The binder covered a patch of strands, loops and helix on a sugar kinase from an unclassified Romboutsia, where exposed hydrophobic side chains lay beside charged ones and open backbone groups. Every structure here was computed, and every statement about binding was inferred from those models rather than measured.

Target: MSEANNKKVLGFGEVMLRLIPPNNKKIIQSNSFEAIYGGGEANVIASLSCFGHKTKFATKLPDNSLGDKVIRDLKGFDIDTSSVVRGEGRLGIYFSEIGHGYRSTEVIYDRKYSAISMANKEEFDIKSMLKDVSLVHMSGITPALSKELYNLVIDIAKHCKENGILVSLDSNYRAKLWSLEEAKGFLEKVLPYVDIAFLGKL

Starting binder, a nanobody numbered sequentially along its chain: QVQLQESGGGLVQAGGSLRLSCKASGIDIKYLLMTWYRQAPGKERELVALISTDDDTATVDSVKGRFTISRDNVQNTVYLEMNNLKPEDTAVYYCNAFDSSRARWYWGQGTQVTVSS

Co-folded model of the target and the binder:
């Protein structure tokens, strides 16, 4: 295989466990939940994998059975998980109702203090992570999780610019994570390194 | 050893108020999904309210607007403020914690709430 045929699209961000009530039940009324991966960056990468692109994902997961479940789900989409860091911490979780008819849906986040949000940026080897990668996809969610991740996202984007790797960024503003002013400040810092920007609704 | 201890139950007249407390030891609640359940005699245990690590909350429809879940991470305590109590709220109330770093659930022993008409 040529080196061009081995190039991958890398996603970087938080992967959570998504818990979905069965049978269109409300979260509070359900005794059981369907468990799958969740996360904006990972959803994009899984979609690209379904379209036949070679893909990779980097994140940090707890070294427990919940982290193992996330790895299994990512591998089920043929996503390369070799740059996933395992260690101390908890897995972020969110509960998500599926919409049906006129009923509004509820989302409950349980994601504070997750392993990725508490990670030191030095736990990620940027050169190794980006080996054989032609495009990196990130979002404004990840830098809002911590100062370390804020700096790491910018460091990844800089490395990509210096090495001819394309950078895709979805602004993906979340008022629950940081202020609009903080999000704008991040965009001002990272956009010089971004090749493809999705700056939709804020 | 992890322990959850409920308190604040008792006998109250309909329309009255109580505040339940769940004191945790051996674990920090700031990392936990905390839930209140209740069980009336002869009935199955039902979820009443939950509070996540993000302070997102959900409350069962029958108590919405009357019960409020909250927590104090410094005191390592979760609260259930119960207002406008009805006889139908009579039950043993249980505190529950889910620790996603250890993949474990913990239960308290319960506190009785009795609402007289």
């Amino acid at each position: 295989m040529s080196e061009a045929n081995n190039k991958k699209v890398l996603g970087f961000g938080e992967v959570m466990l998504r818990l979905i009530p069965p049978n269109n039940k409300k979260i509070i009324q359900s005794n059981s939940f369907e468990a799958i991966y969740g996360g904006g960056e990972a959803n994009v990468i899984a979609s690209l994998s379904c379209f036949g692109h070679k893909t990779k994902f980097a994140t940090k997961l707890p070294d427990n059975s919940l982290g193992d479940k996330v790895i299994r789900d990512l591998k089920g989409f043929d996503i390369d998980t070799s740059s996933v860091v395992r260690g101390e911490g908890r897995l972020g979780i969110y509960f998500s109702e599926i919409g049906h008819g006129y009923r509004s849906t509820e989302v409950i986040y349980d994601r504070k203090y997750s392993a990725i949000s508490m990670a030191n940026k030095e736990e990620f080897d940027i050169k190794s992570m980006l080996k054989d990668v032609s495009l990196v996809h990130m979002s404004g969610i990840t830098p809002a999780l911590s100062k370390e991740l804020y700096n790491l996202v910018i460091d990844i984007a800089k490395h990509c610019k210096e090495n001819g790797i394309l950078v895709s960024l979805d602004s993906n503003y979340r008022a629950k994570l940081w202020s609009l002013e903080e999000a704008k400040g991040f965009l001002e810092k990272v956009l010089p390194y971004v090749d493809i920007a999705f700056l939709g609704k804020l | 050893q992890v322990q959850l201890q409920e308190s604040g139950g008792g006998l109250v007249q309909a329309g009255g108020s109580l505040r339940l407390s769940c004191k945790a030891s051996g674990i920090d609640i700031k990392y936990l999904l905390m839930t209140w359940y209740r069980q009336a005699p002869g009935k199955e245990r039902e979820l009443v309210a939950l509070i996540s690590t993000d302070d997102d909350t959900a409350t069962v429809d029958s108590v919405k607007g009357r019960f409020t879940i909250s927590r104090d991470n410094v005191q390592n305590t979760v609260y259930l403020e119960m207002n406008n109590l009805k006889p139908e709220d009579t039950a043993v109330y249980y505190c529950n914690a889910f620790d996603s770093s250890r993949a474990r659930w913990y239960w308290g022993q319960g506190t009785q709430v009795t609402v007289s008409s």

Round 1 changed A to L at position 58 in CDR2, and the variant was predicted to bind about as strongly as the starting design. Alanine had grazed target I28, E106 and I108, whereas leucine packed against I27, I28 and I108. Binder V60 gained contact with target I28 while binder L50 lost I108, perhaps an even trade. The change was not kept.

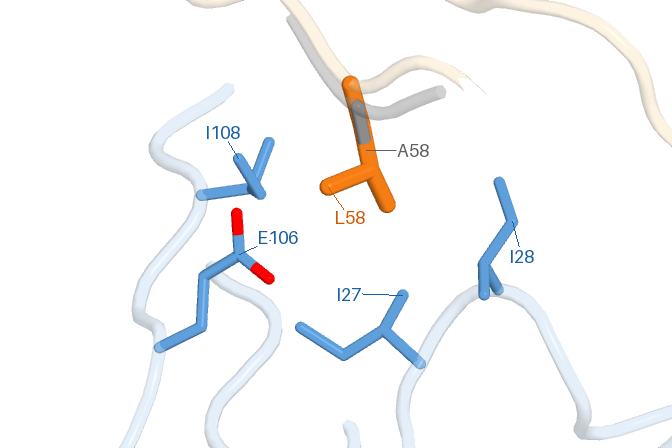
A to L at position 58, old side chain gray and new orange, with target I27, I28, E106 and I108 in blue. In every panel, a dashed line is a polar contact in that particular model; the text counts only contacts that most of the models share.

Round 2 brought S to D at position 52 (CDR2) and F to Y at position 98 (CDR3): a much worse predicted binder, with no reliable placement. The serine had hydrogen-bonded to the backbone of target Y109 and rested against D110, which might repel an aspartate. The phenylalanine had packed on target I93. Either change could have been responsible.

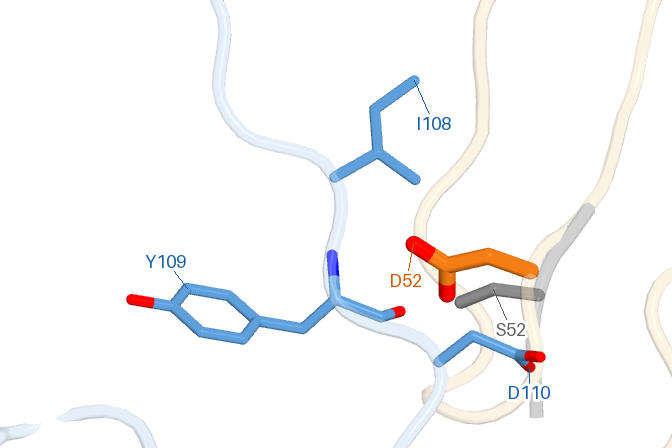
S to D at position 52, overlaid on the earlier pose, with target I108, Y109 and D110.

When round 3 introduced D to V at position 54 and T to K at position 59, both in CDR2, predicted binding weakened sharply. No convincing complex emerged. The aspartate had hydrogen-bonded to the backbone of target R111 and K112, which a valine side chain cannot do. The threonine had only brushed target I28.

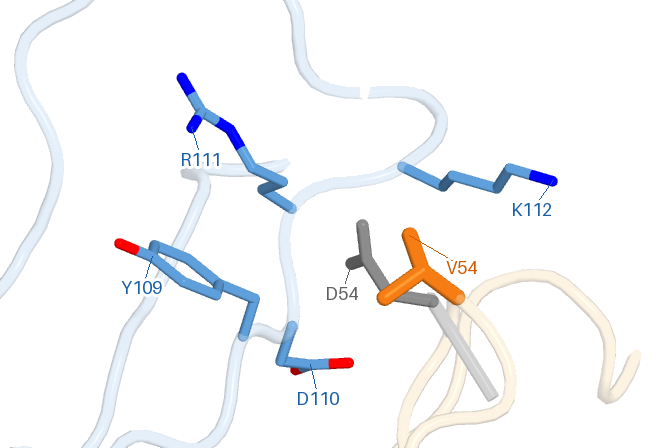
D to V at position 54, overlaid on the earlier pose, with target Y109 through K112.

Round 4 examined Y to L at position 31 (CDR1) with T to Y at position 59, and the predicted result was a large loss relative to the running best. Binder Y31 had bonded to target R90 through its backbone and lain against Y113. Leucine might cover that ring less well, but the pair gave no trustworthy pose to check.

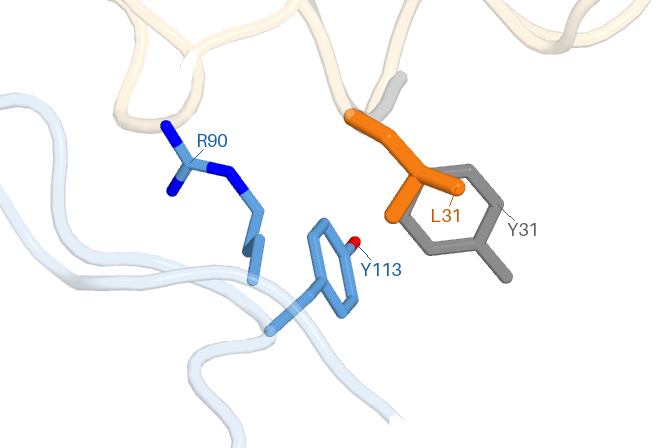
Y to L at position 31, overlaid on the earlier pose, with target R90 and Y113.

With T to D at position 53 (CDR2) in round 5, computed affinity fell steeply, and the binder found no settled position. The threonine had hydrogen-bonded to target R90, D110 and the backbone of R111 and K112. Aspartate probably disrupted this network by replacing a hydroxyl with negative charge beside D110.

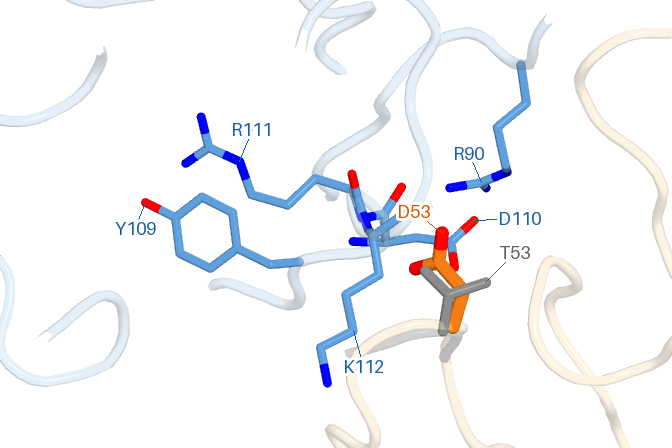
T to D at position 53, overlaid on the earlier pose, with target R90 and Y109 through K112.

Carrying S to G at position 101 and R to A at position 104, both in CDR3, the round 6 binder was predicted to bind better than the running best. Glycine kept the backbone bond to target N64 but gave up packing on R90. Position 104 had no lasting contact before or after. The contacts did not explain the gain, and both changes were carried forward.

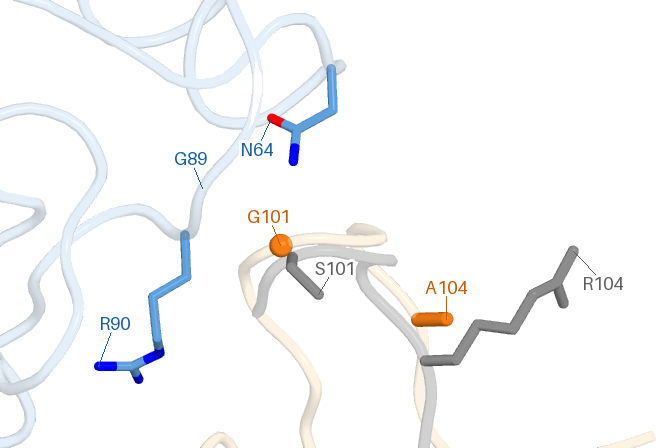
S to G at position 101 and R to A at position 104, with target N64, G89 and R90.

The round 7 variant, with T to W at position 59 and R to P at position 102 (CDR3), was expected to bind far less strongly. The old residues had merely skimmed target I28 and N64, respectively, so lost contacts hardly explained why it could not be placed. Tryptophan's bulk or proline's constraint on the loop might have.

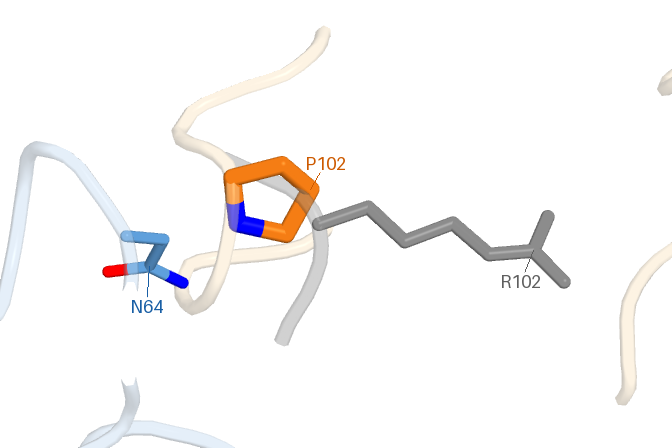
R to P at position 102, overlaid on the earlier pose, with target N64.

Round 8 paired S to G at position 52 with D to F at position 56 (CDR2): a far poorer predicted binder, without a dependable pose. Both old residues had hydrogen-bonded to the backbone of target Y109, and the aspartate had formed a salt bridge with K176. Neither new residue had a polar side chain to take over.

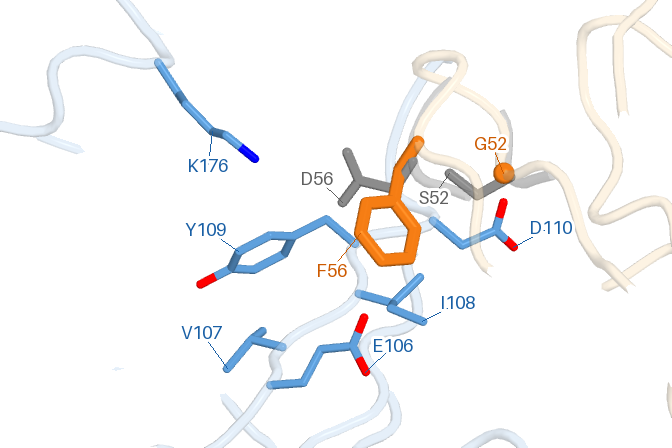
S to G at position 52 and D to F at position 56, overlaid on the earlier pose, with target E106 through D110 and K176.

Once round 9 introduced L to I at position 33 (CDR1) and F to I at position 98, modelled binding became much weaker, and docking was uncertain. The leucine had packed on target F95 and D110, the phenylalanine on L66 and I93. Both replacements were hydrophobic, suggesting that shape mattered at one site or both.

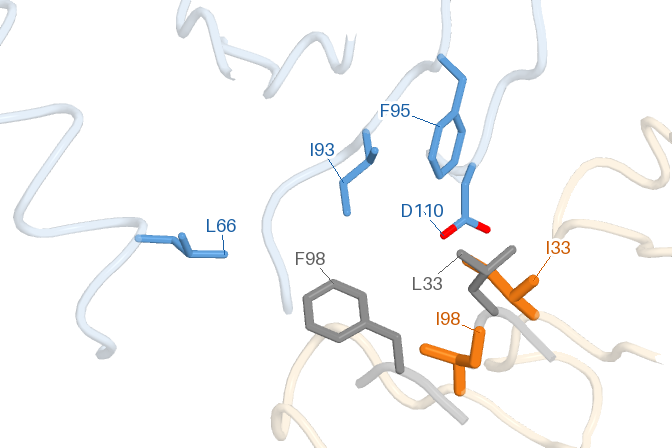
L to I at position 33 and F to I at position 98, with target L66, I93, F95 and D110.

For D to Q at position 54 and S to W at position 100 (CDR3), round 10 predicted a heavy loss against the running best. No credible pose remained. The serine had nestled against target L91 and I93, hydrogen-bonding to N64, R90 and the L91 backbone, so tryptophan may have been too large. Glutamine may also have overreached the aspartate's backbone partners.

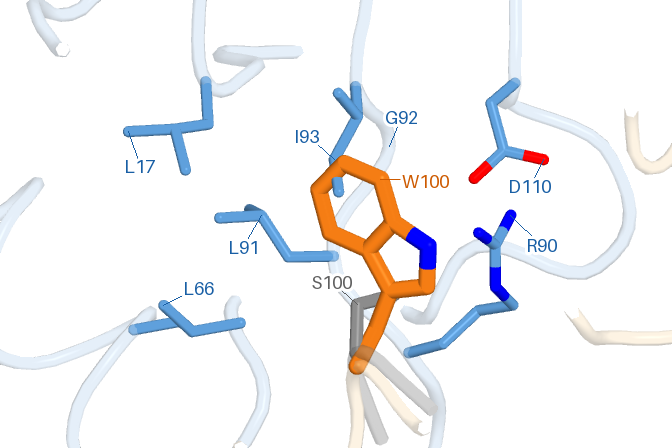
S to W at position 100, overlaid on the earlier pose, with target L17, L66, R90 through I93, and D110.

With A to S at position 103 (CDR3) in round 11, predicted affinity dropped greatly, leaving the binder's placement in doubt. Alanine had packed against target L66, and a hydroxyl probably suited that hydrophobic neighbor poorly.

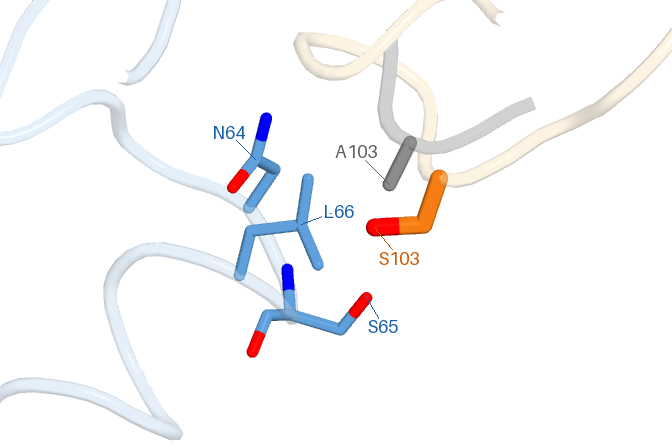
A to S at position 103, overlaid on the earlier pose, with target N64, S65 and L66.

Carrying Y to N at position 31 and D to T at position 54, the round 12 binder was expected to bind far worse than the running best. It had no reliable pose. The ring against target Y113 and the carboxylate near the R111 and K112 backbone were both gone, and either could have mattered.

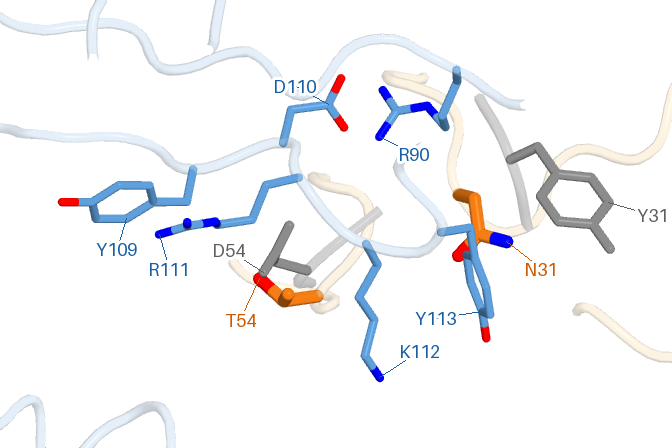
Y to N at position 31 and D to T at position 54, overlaid on the earlier pose, with target R90 and Y109 through Y113.

The round 13 variant, S to T at position 100, was predicted to bind more strongly and became the running best. Threonine kept the bonds to target N64 and the L91 backbone, lost the one to R90, and added L66 to the packing on L91 and I93. Binder T53 also packed on target K112. The extra methyl group apparently filled a small hydrophobic space.

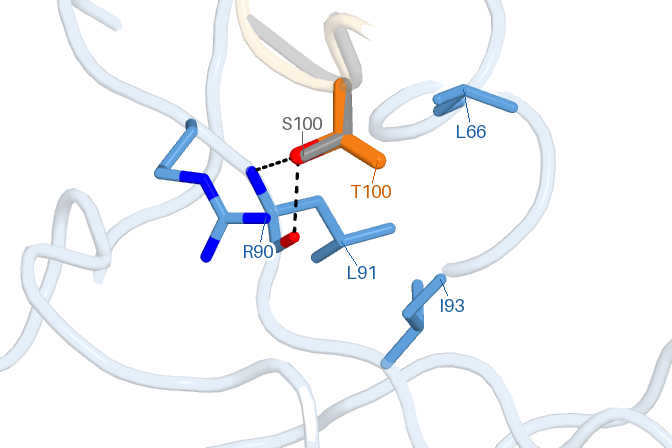
S to T at position 100, with target L66, R90, L91 and I93.

Round 14 combined T to I at position 57 (CDR2) with A to L at position 58: a better predicted binder, and both were kept. Position 57 shifted its faint contact from target E106 to I108, while leucine packed on I27, I28, E106 and I108. Binder L50 lost target I108, and binder D61 lost a salt bridge to target K26. Leucine alone had made little difference in round 1, so the gain may have depended on isoleucine or the intervening changes.

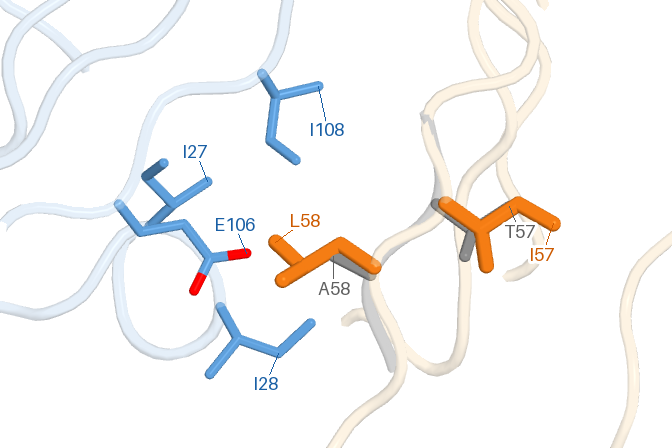
T to I at position 57 and A to L at position 58, with target I27, I28, E106 and I108.

When round 15 introduced T to I at position 59, predicted binding stayed about the same. Both residues only grazed target I28, so the added hydrophobicity seemingly went unused. Threonine stayed.

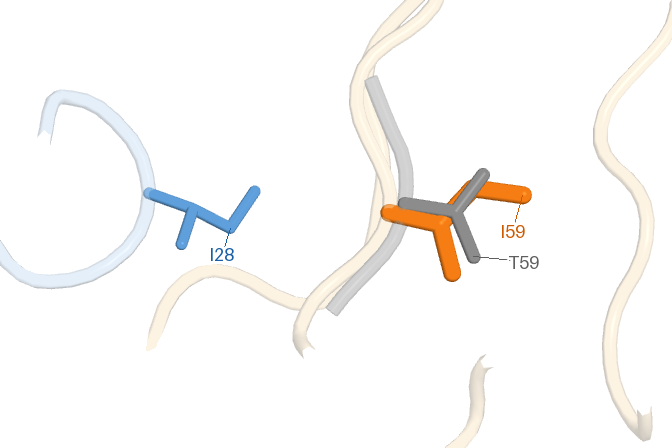
T to I at position 59, with target I28.

Round 16 tested T to P at position 53 with F to V at position 98, and the computed result was a large loss. The binder took a different pose, with proline against target R18 and valine against C50 and F77. Proline could not donate threonine's hydrogen bonds, and valine offered less surface for target I93; either might have unseated it.

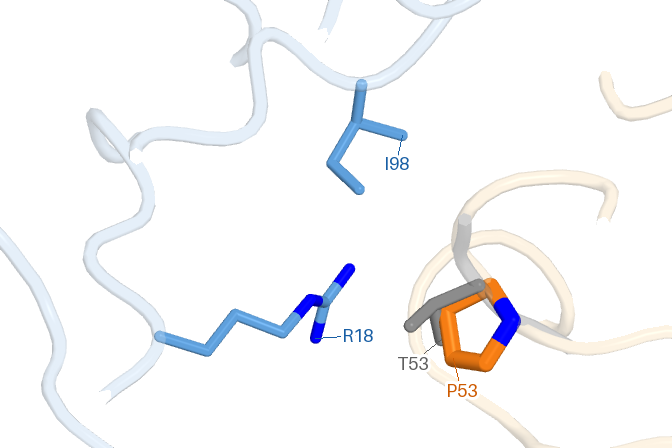
T to P at position 53, with the old binder overlaid on the new pose, and target R18 and I98.

With T to G at position 100 in round 17, modelled affinity fell a long way. Glycine lost threonine's hydrogen bonds and packing, just skimming target N64, L66, R90 and L91. Binder Y31 also lost its backbone bond to target R90, suggesting that the side chain at position 100 helped seat CDR1 too.

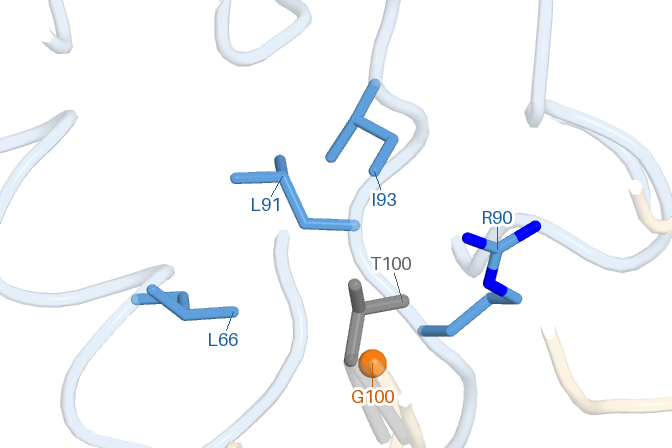
T to G at position 100, with target L66, R90, L91 and I93.

Carrying D to Q at position 56, the round 18 binder was predicted to bind much worse than the running best and could not be placed reliably. Aspartate had packed on target I108, bonded to the Y109 backbone and paired with K176. Glutamine, longer and neutral, probably lacked the right charge and reach.

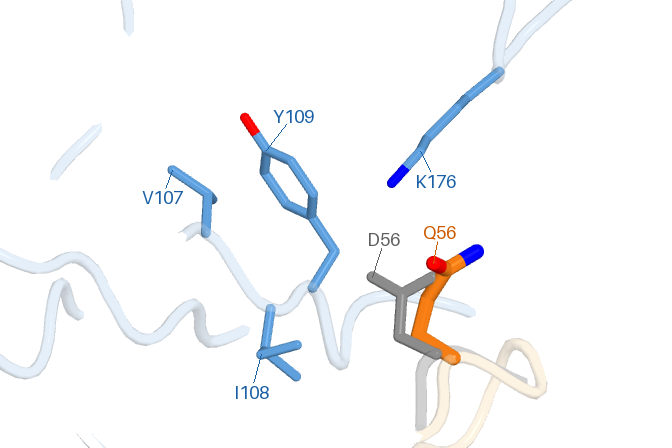
D to Q at position 56, overlaid on the earlier pose, with target V107, I108, Y109 and K176.

The best design came from round 14 and carried I57, L58, T100, G101 and A104. It was predicted to bind far better than the start, though its modelled interface was only moderately certain.

Final binder: QVQLQESGGGLVQAGGSLRLSCKASGIDIKYLLMTWYRQAPGKERELVALISTDDDILTVDSVKGRFTISRDNVQNTVYLEMNNLKPEDTAVYYCNAFDTGRAAWYWGQGTQVTVSS

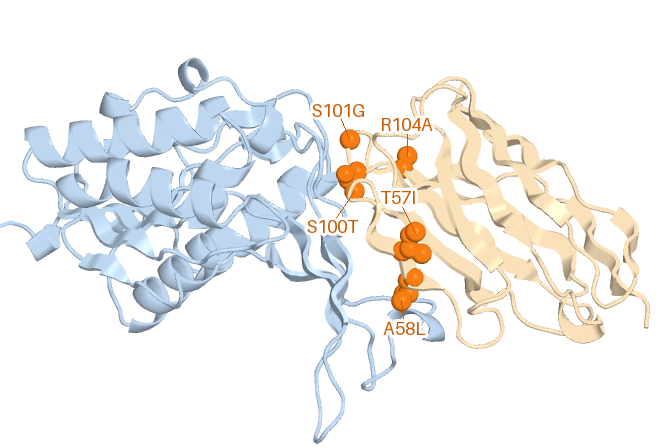
The whole final complex, target pale blue and binder pale orange, with changed side chains as orange spheres.

For this target, the predictions favored short polar CDR2 residues along target Y109 to K112, especially binder T53 and a D56 able to pair with target K176. In CDR3, they favored threonine over serine or glycine at position 100, and alanine over serine at 103, both against target L66. Hydrophobic I57 and L58 were favored together, with leucine covering target I27, I28 and I108, as were G101 and A104. Binder Y31, L33, S52, D54 and F98 also carried the interface and looked worth keeping, although each was changed only in pairs. The predictions argued against negative charge at position 53, loss of charge at 56 and, more tentatively, bulk at 100 or proline in the contact loops.